Student: The target is a DUF1842 domain-containing protein from Rubritalea.

Target sequence: MSTTQTADPSAAANKIGLYKVDLIAGNEGVPGAPILRLSLLVNAATGEVTGQGRITQAVESGDVPISNIKGQVRATGFGEYTKVLSLEGEGFVSFPPPAIGSYLAPFTAHFGLKSDWSGKGGWELKGSQPVEDVPCEAVDHG

Starting nanobody: QVQLQESGGGLVQAGGSLRLSCAASGSTISDYNMGWYRQAPGKQREFVAISYDEKTQYAGSVKGRFTISRDNAKNTVYLQMNSLEPEDTAVYYCNVQFGLRYYWGQGTQVTVSA

Co-folded model of the target and the binder:
């Protein structure tokens, strides 16, 4: 996969441009901090976003897959951030063992991003503590 | 930190009813998933009932006989147990789930005599 590219509106003038952005958000390196990983497909012409993700927290718990992600990236001129990314979706949260099964929890996320898709923001998975003001950055997948 | 205190257990004859209570402290329960689990002597802990996102789920062995409910004003979750059978004898544990974390109470004994 190619390196992450900026979603520059001028570069997205052509209506057929779809591109992938993989993001990681959270306080990496802080033990036990929740980490959000996103795999997004962005329509350069419209700013529409679809994708999926996963929340992890290294405290004996498993992952929470985030599915049906939809959202929008919009250009902004506010400060050093050139993009606002807004997402919603659904997380599959497992019940405490030995109960079997999971439930769907609403997921939302918002990030203020620079042209290289780095920035800050947070997310909320209903029934969990909101995660706020954490770093976000694009990741390479080789 | 959330602390949980169960009450309402005891000895009851088969066919009888009991209502278990679980009072939470340290946080409001309105944002949490709540559940009841049980463990008979020499057996593994098993699922009884869960209340989540305005929905409920029950173990098949108790469905139709047990009802989980909440009173957010009292910060308490309940388990109404009807038509009790000797097989329902166990220590009943309250559980609270907040995201990827969950907390257990100390348990309350329920004994159903024939």

Tutor: Every structure and binding effect discussed here is predicted rather than measured.

Student: Numbering each chain sequentially, what does the binder's Asp31 to Tyr do?

Tutor: Asp31, in CDR1, only grazes target Gly127. The variant ranks about level with the starting design, which remains the incumbent. Tyrosine also just brushes Gly127, so its ring apparently adds little here.

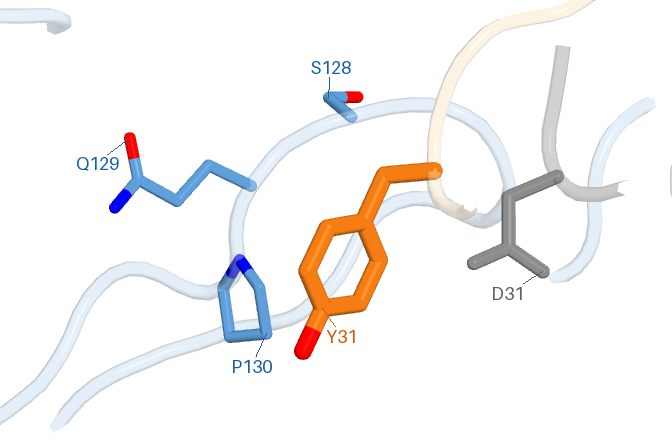
Asp31 to Tyr near target Ser128, Gln129 and Pro130, with the old side chain gray, the new one orange and target residues blue. Dashes in these pictures mark polar contacts in a single prediction; a bond that most other predictions lack is treated as absent in the text.

Student: What about Tyr102 to Met?

Tutor: This CDR3 tyrosine rests against target Pro96 and Pro97. The modelled interface deteriorates, and the variant cannot be placed reliably. Aromatic rings stack well on prolines, which flexible methionine may fail to imitate.

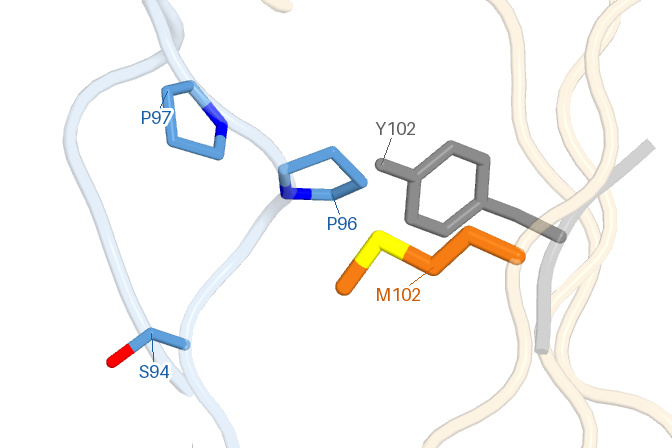
Tyr102 to Met beside target Pro96 and Pro97.

Student: And Gln97 to Gly, also in CDR3?

Tutor: Gln97 hydrogen-bonds to the backbone of target Ser94 and touches Pro96. Glycine ranks lower. Its pose is uncertain, but removing the side chain presumably sacrifices both interactions.

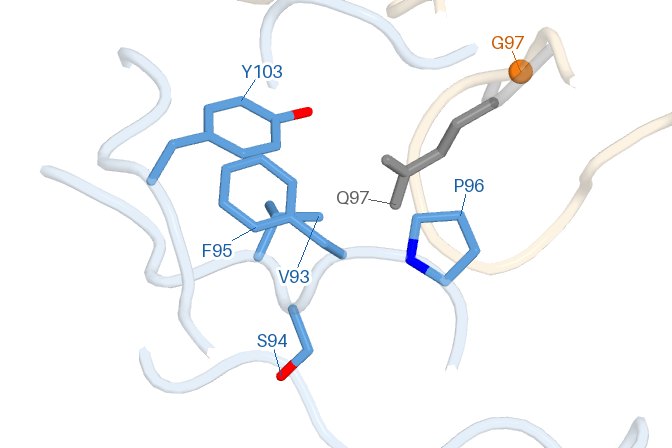
Gln97 to Gly, overlaid on the incumbent's pose, near target Ser94 and Pro96.

Student: How does Asn33 to Gly fare?

Tutor: Asn33, in CDR1, lies against target Tyr103 and hydrogen-bonds to it. This variant ranks lower, with no dependable pose. Glycine may leave that ring uncovered or loosen the loop.

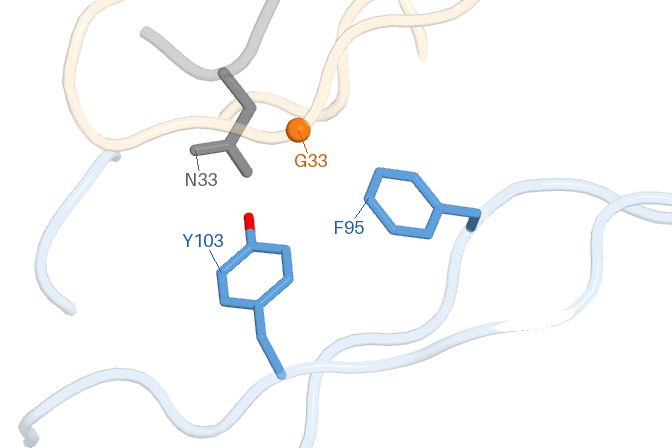
Asn33 to Gly near target Phe95 and Tyr103.

Student: And Asn33 to Val, replacing the same partner of target Tyr103?

Tutor: The ranking is essentially unchanged, so asparagine stays. Valine forfeits the hydrogen bond but nestles against target Phe95 and Tyr103. Taken with glycine, this suggests that having a side chain to pack matters more than that particular bond.

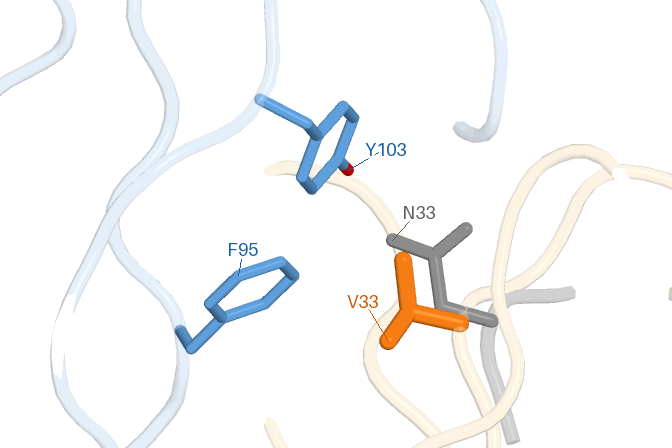
Asn33 to Val near target Phe95 and Tyr103.

Student: What follows from Tyr52 to Arg?

Tutor: Tyr52, in CDR2, leans on target Phe95 and Tyr103. With arginine the modelled interface deteriorates. No trustworthy pose emerges, though a flexible, charged chain plausibly fits this aromatic patch less well than a ring.

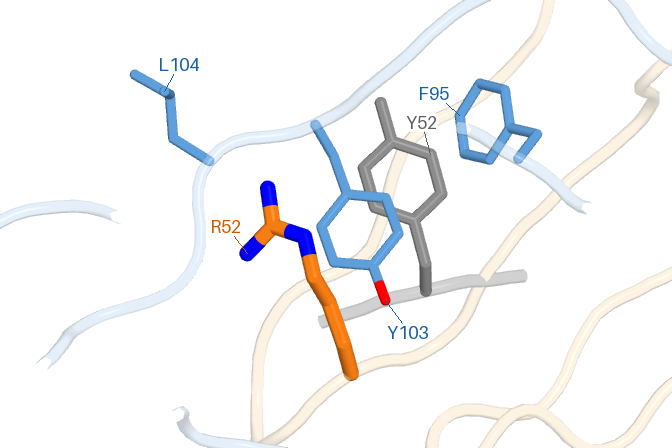
Tyr52 to Arg beside target Phe95, Tyr103 and Leu104.

Student: Suppose Tyr52 to Gly, Asn95 to Asp and Tyr102 to Ile come together?

Tutor: The tyrosines cover the target's aromatic patch and proline pair, while Asn95, in CDR3, touches target Pro96. The variant ranks far lower, and its placement is unresolved. Losing both rings is a likely cause, but the new charge could contribute.

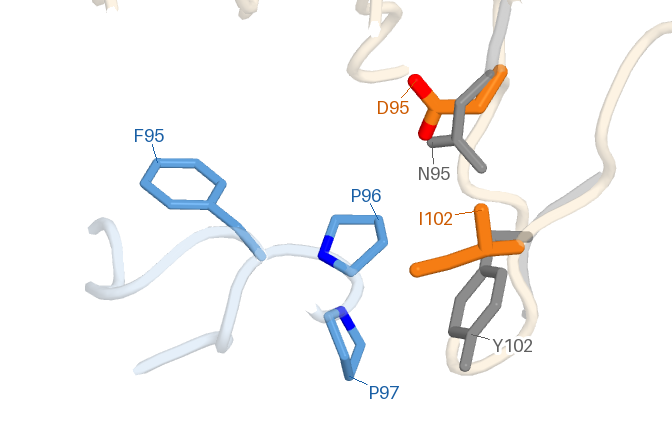
Tyr102 to Ile and Asn95 to Asp, overlaid on the incumbent's pose, near target Phe95, Pro96 and Pro97.

Student: What of Tyr52 to Val, Phe98 to Tyr and Tyr102 to Lys?

Tutor: The same tyrosines change, along with CDR3's Phe98, which lies along target Gly127, Ser128 and Gln129. The modelled interface deteriorates sharply, leaving no reliable pose. The missing rings at 52 and 102 are again suspects, though the effects cannot be separated.

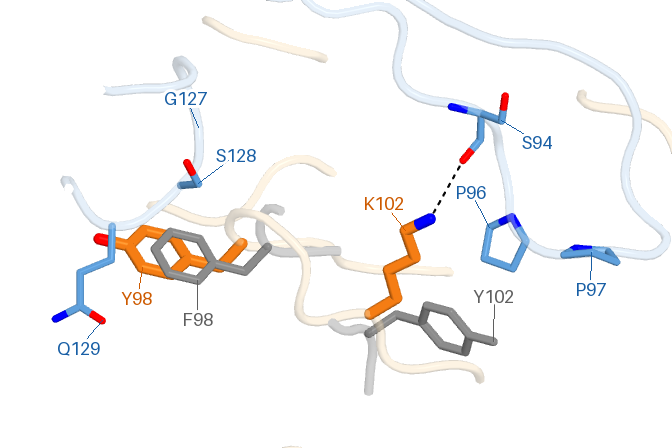
Tyr102 to Lys and Phe98 to Tyr, with target Pro96, Pro97 and Gly127 through Gln129.

Student: What does the binder's Gln57 to Tyr do?

Tutor: This CDR2 glutamine scarcely reaches target Phe95 and Ile100. The modelled interface improves, and the variant becomes the incumbent. Tyrosine settles against Phe95 and hydrogen-bonds to the Ile100 backbone, its ring and hydroxyl apparently turning a marginal contact into a useful one.

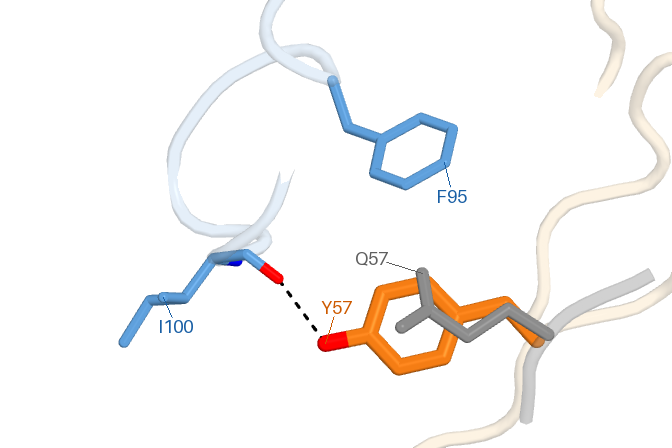
Gln57 to Tyr beside target Phe95 and Ile100.

Student: With Tyr57 in place, how about Tyr52 to Met?

Tutor: The ring being replaced sits on target Phe95 and Tyr103. Methionine ranks far lower. It still touches both, but binder Tyr57 loses its bond to target Ile100. Hydrophobicity alone seems insufficient, and the ring may also help position Tyr57.

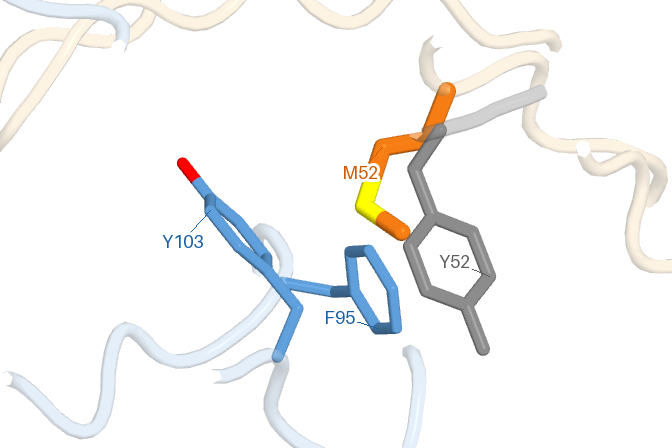
Tyr52 to Met beside target Phe95 and Tyr103.

Student: And Arg101 to Tyr?

Tutor: Arg101, in CDR3, lies against target Glu60 and forms a salt bridge with it. The substitution ranks lower. Tyr101 and binder Leu100 contact target Gln57 instead of Glu60, while binder Phe98 leaves target Gly127. A bulky ring may disturb how this loop meets the acidic site.

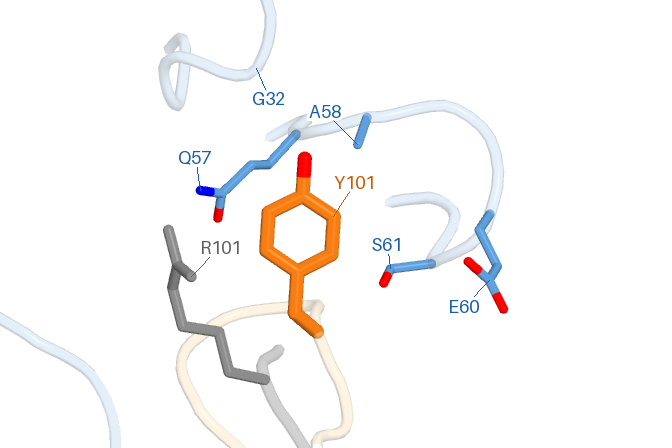
Arg101 to Tyr near target Gln57, Glu60 and Ser61.

Student: How do Asp53 to Thr, Leu100 to Ile and Tyr102 to Trp fare together?

Tutor: Asp53, in CDR2, forms a salt bridge with target Lys126. In CDR3, Leu100 touches target Glu60 and Val64, and Tyr102 the prolines. The modelled interface deteriorates greatly. Threonine trades the bridge for contact with target Tyr103, isoleucine loses Val64, and binder Phe98 slips off target Gly127, although tryptophan keeps both prolines. Lost charge pairing and packing could each contribute.

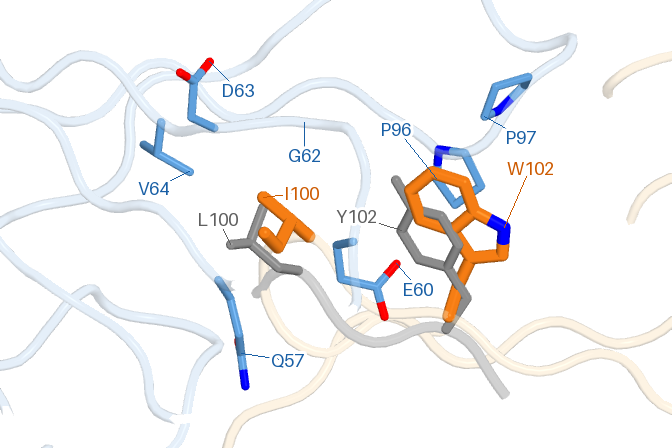
Leu100 to Ile and Tyr102 to Trp, with target Glu60, Val64, Pro96 and Pro97.

Student: What about Tyr57 to Arg, Phe98 to His and Tyr102 to Arg?

Tutor: These rings respectively engage target Phe95 and Ile100, Gly127 through Gln129, and the prolines. The combination ranks lower. Arg57 preserves its predecessor's contacts. His98 bonds to the target backbone at Gly127 and Ser128 but loses Gln129, while Arg102 does so at Ser94 and Phe95 but loses Pro97. Binder Trp104 gains target Pro96. The added hydrogen bonds perhaps fail to repay lost aromatic packing.

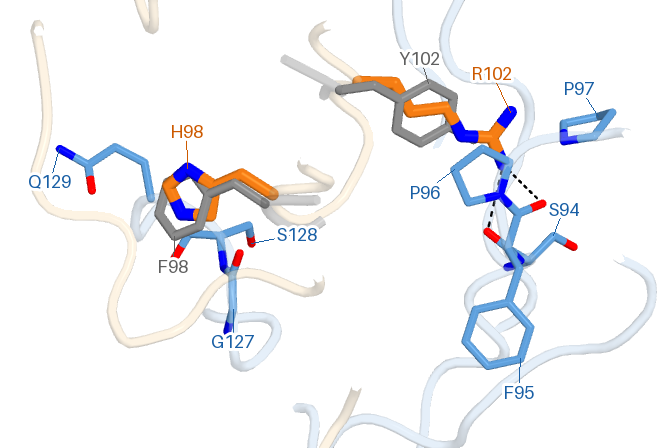
Phe98 to His and Tyr102 to Arg, with target Ser94 through Pro97 and Gly127 through Gln129.

Student: What happens with Ile50 to Leu?

Tutor: Ile50, in CDR2, presses against target Phe95. Leucine ranks far lower and yields no credible pose. Since these residues are isomers, branching may matter here, but there are no contacts to confirm that.

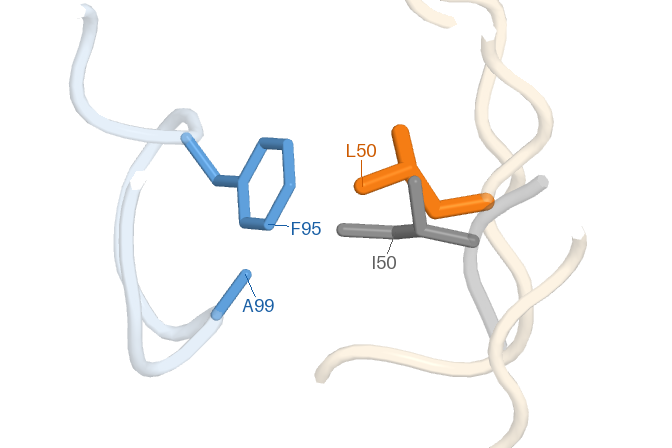
Ile50 to Leu near target Phe95 and Ala99.

Student: And Asp53 to Glu, Tyr57 to Trp and Arg101 to His?

Tutor: Asp53 and Arg101 pair with target Lys126 and Glu60, and Tyr57 engages target Phe95 and Ile100. Here the modelled interface deteriorates. Glu53 keeps its bridge, Trp57 touches target Phe95 and Tyr103 without the Ile100 bond, and His101 swaps its bridge for hydrogen bonds to target Gln57 and Glu60. Binder Tyr52 and Phe98 lose some packing, while Tyr32 and Leu100 gain some. The losses seem to dominate, with no single substitution identifiable as the cause.

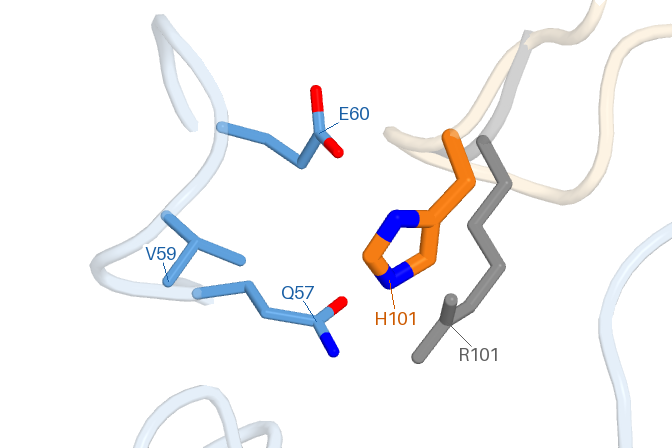
Arg101 to His near target Gln57, Val59 and Glu60.

Student: What does Gly99 to Tyr do?

Tutor: This CDR3 glycine makes a backbone-to-backbone hydrogen bond with target Gly127. The modelled interface improves greatly, giving a new incumbent. Tyrosine fits among target Pro34, Ile55, Leu125 and Ser128, hydrogen-bonds to Trp123, and bonds through its backbone to Ser128. It probably fills a largely hydrophobic pocket that glycine leaves empty. Binder Asp31 and Tyr32 also gain bonds to target Ser128 and Gln129, although binder Asn33, Asn95 and Phe98 shed some packing.

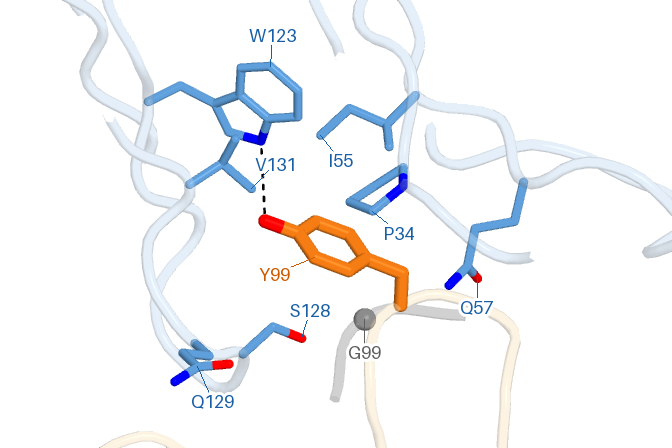
Gly99 to Tyr, with the earlier binder overlaid on the new pose, among target Pro34, Ile55, Trp123 and Ser128.

Student: How about Thr28 to Asp, Asp31 to Tyr and Arg101 to Ser?

Tutor: Thr28, in CDR1, has no consistent target contact. Asp31 now shares backbone bonds with target Ser128 and Gln129 and touches Pro130. Arg101 contacts target Gln57 and bridges to Glu60. This variant ranks higher and becomes the incumbent.

Asp28 likewise finds no steady partner. Tyr31 keeps the Ser128 bond and lies against Gln129 and Pro130, while Ser101 hydrogen-bonds to Gln57 and Glu60, so that salt bridge appears dispensable here. Binder Tyr32 gains target Ser128, and binder Phe98 loses target Gln57 and Gln129. Tyr31, neutral by itself earlier, may benefit now that CDR1 engages this loop, but its share cannot be isolated.

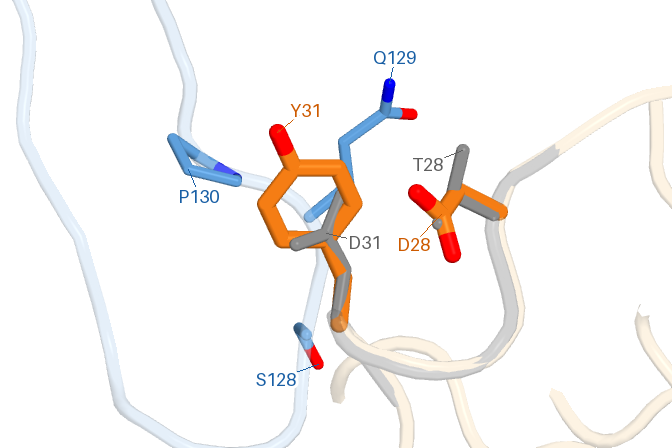
Asp31 to Tyr and Thr28 to Asp, with target Ser128, Gln129 and Pro130.

Student: Which design is best overall?

Tutor: This one, carrying Asp28, Tyr31, Tyr57, Tyr99 and Ser101. It ranks far higher than the start, and its interface is confidently predicted.

Final sequence: QVQLQESGGGLVQAGGSLRLSCAASGSDISYYNMGWYRQAPGKQREFVAISYDEKTYYAGSVKGRFTISRDNAKNTVYLQMNSLEPEDTAVYYCNVQFYLSYYWGQGTQVTVSA

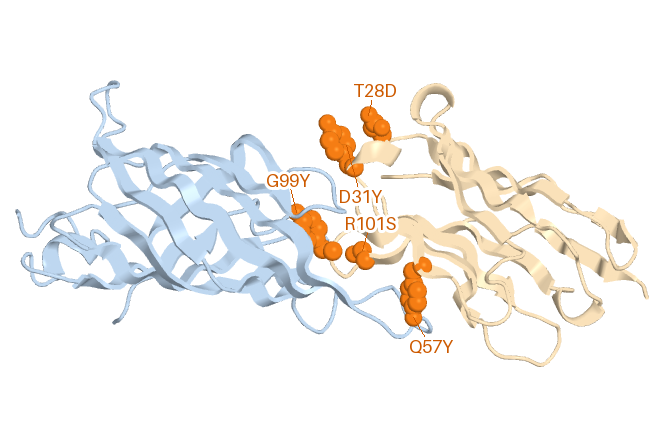
The final complex, with the target pale blue, the binder pale orange and side chains that differ from the start as orange spheres.

Student: So what does this target want from a binder?

Tutor: The predictions favor tyrosines that both pack and hydrogen-bond, above all Tyr99 in the pocket by target Trp123, then Tyr57 beside target Phe95 and Ile100. They also favor keeping binder Ile50 and Tyr52 on the aromatic patch, Gln97 and Tyr102 along target Ser94 through Pro97, and asparagine or valine at 33. Framework Tyr37 and Phe47 contact target Ala99, but are untested.

Evidence from combinations is weaker, but is compatible with an acid at binder position 53 facing target Lys126, aromatics at 31 and 98, leucine at 100, and a small hydrogen-bonding residue at 101. The predictions disfavor glycine at 33 or 97, tyrosine at 101, flexible chains replacing the rings at 52 or 102, and even leucine at 50.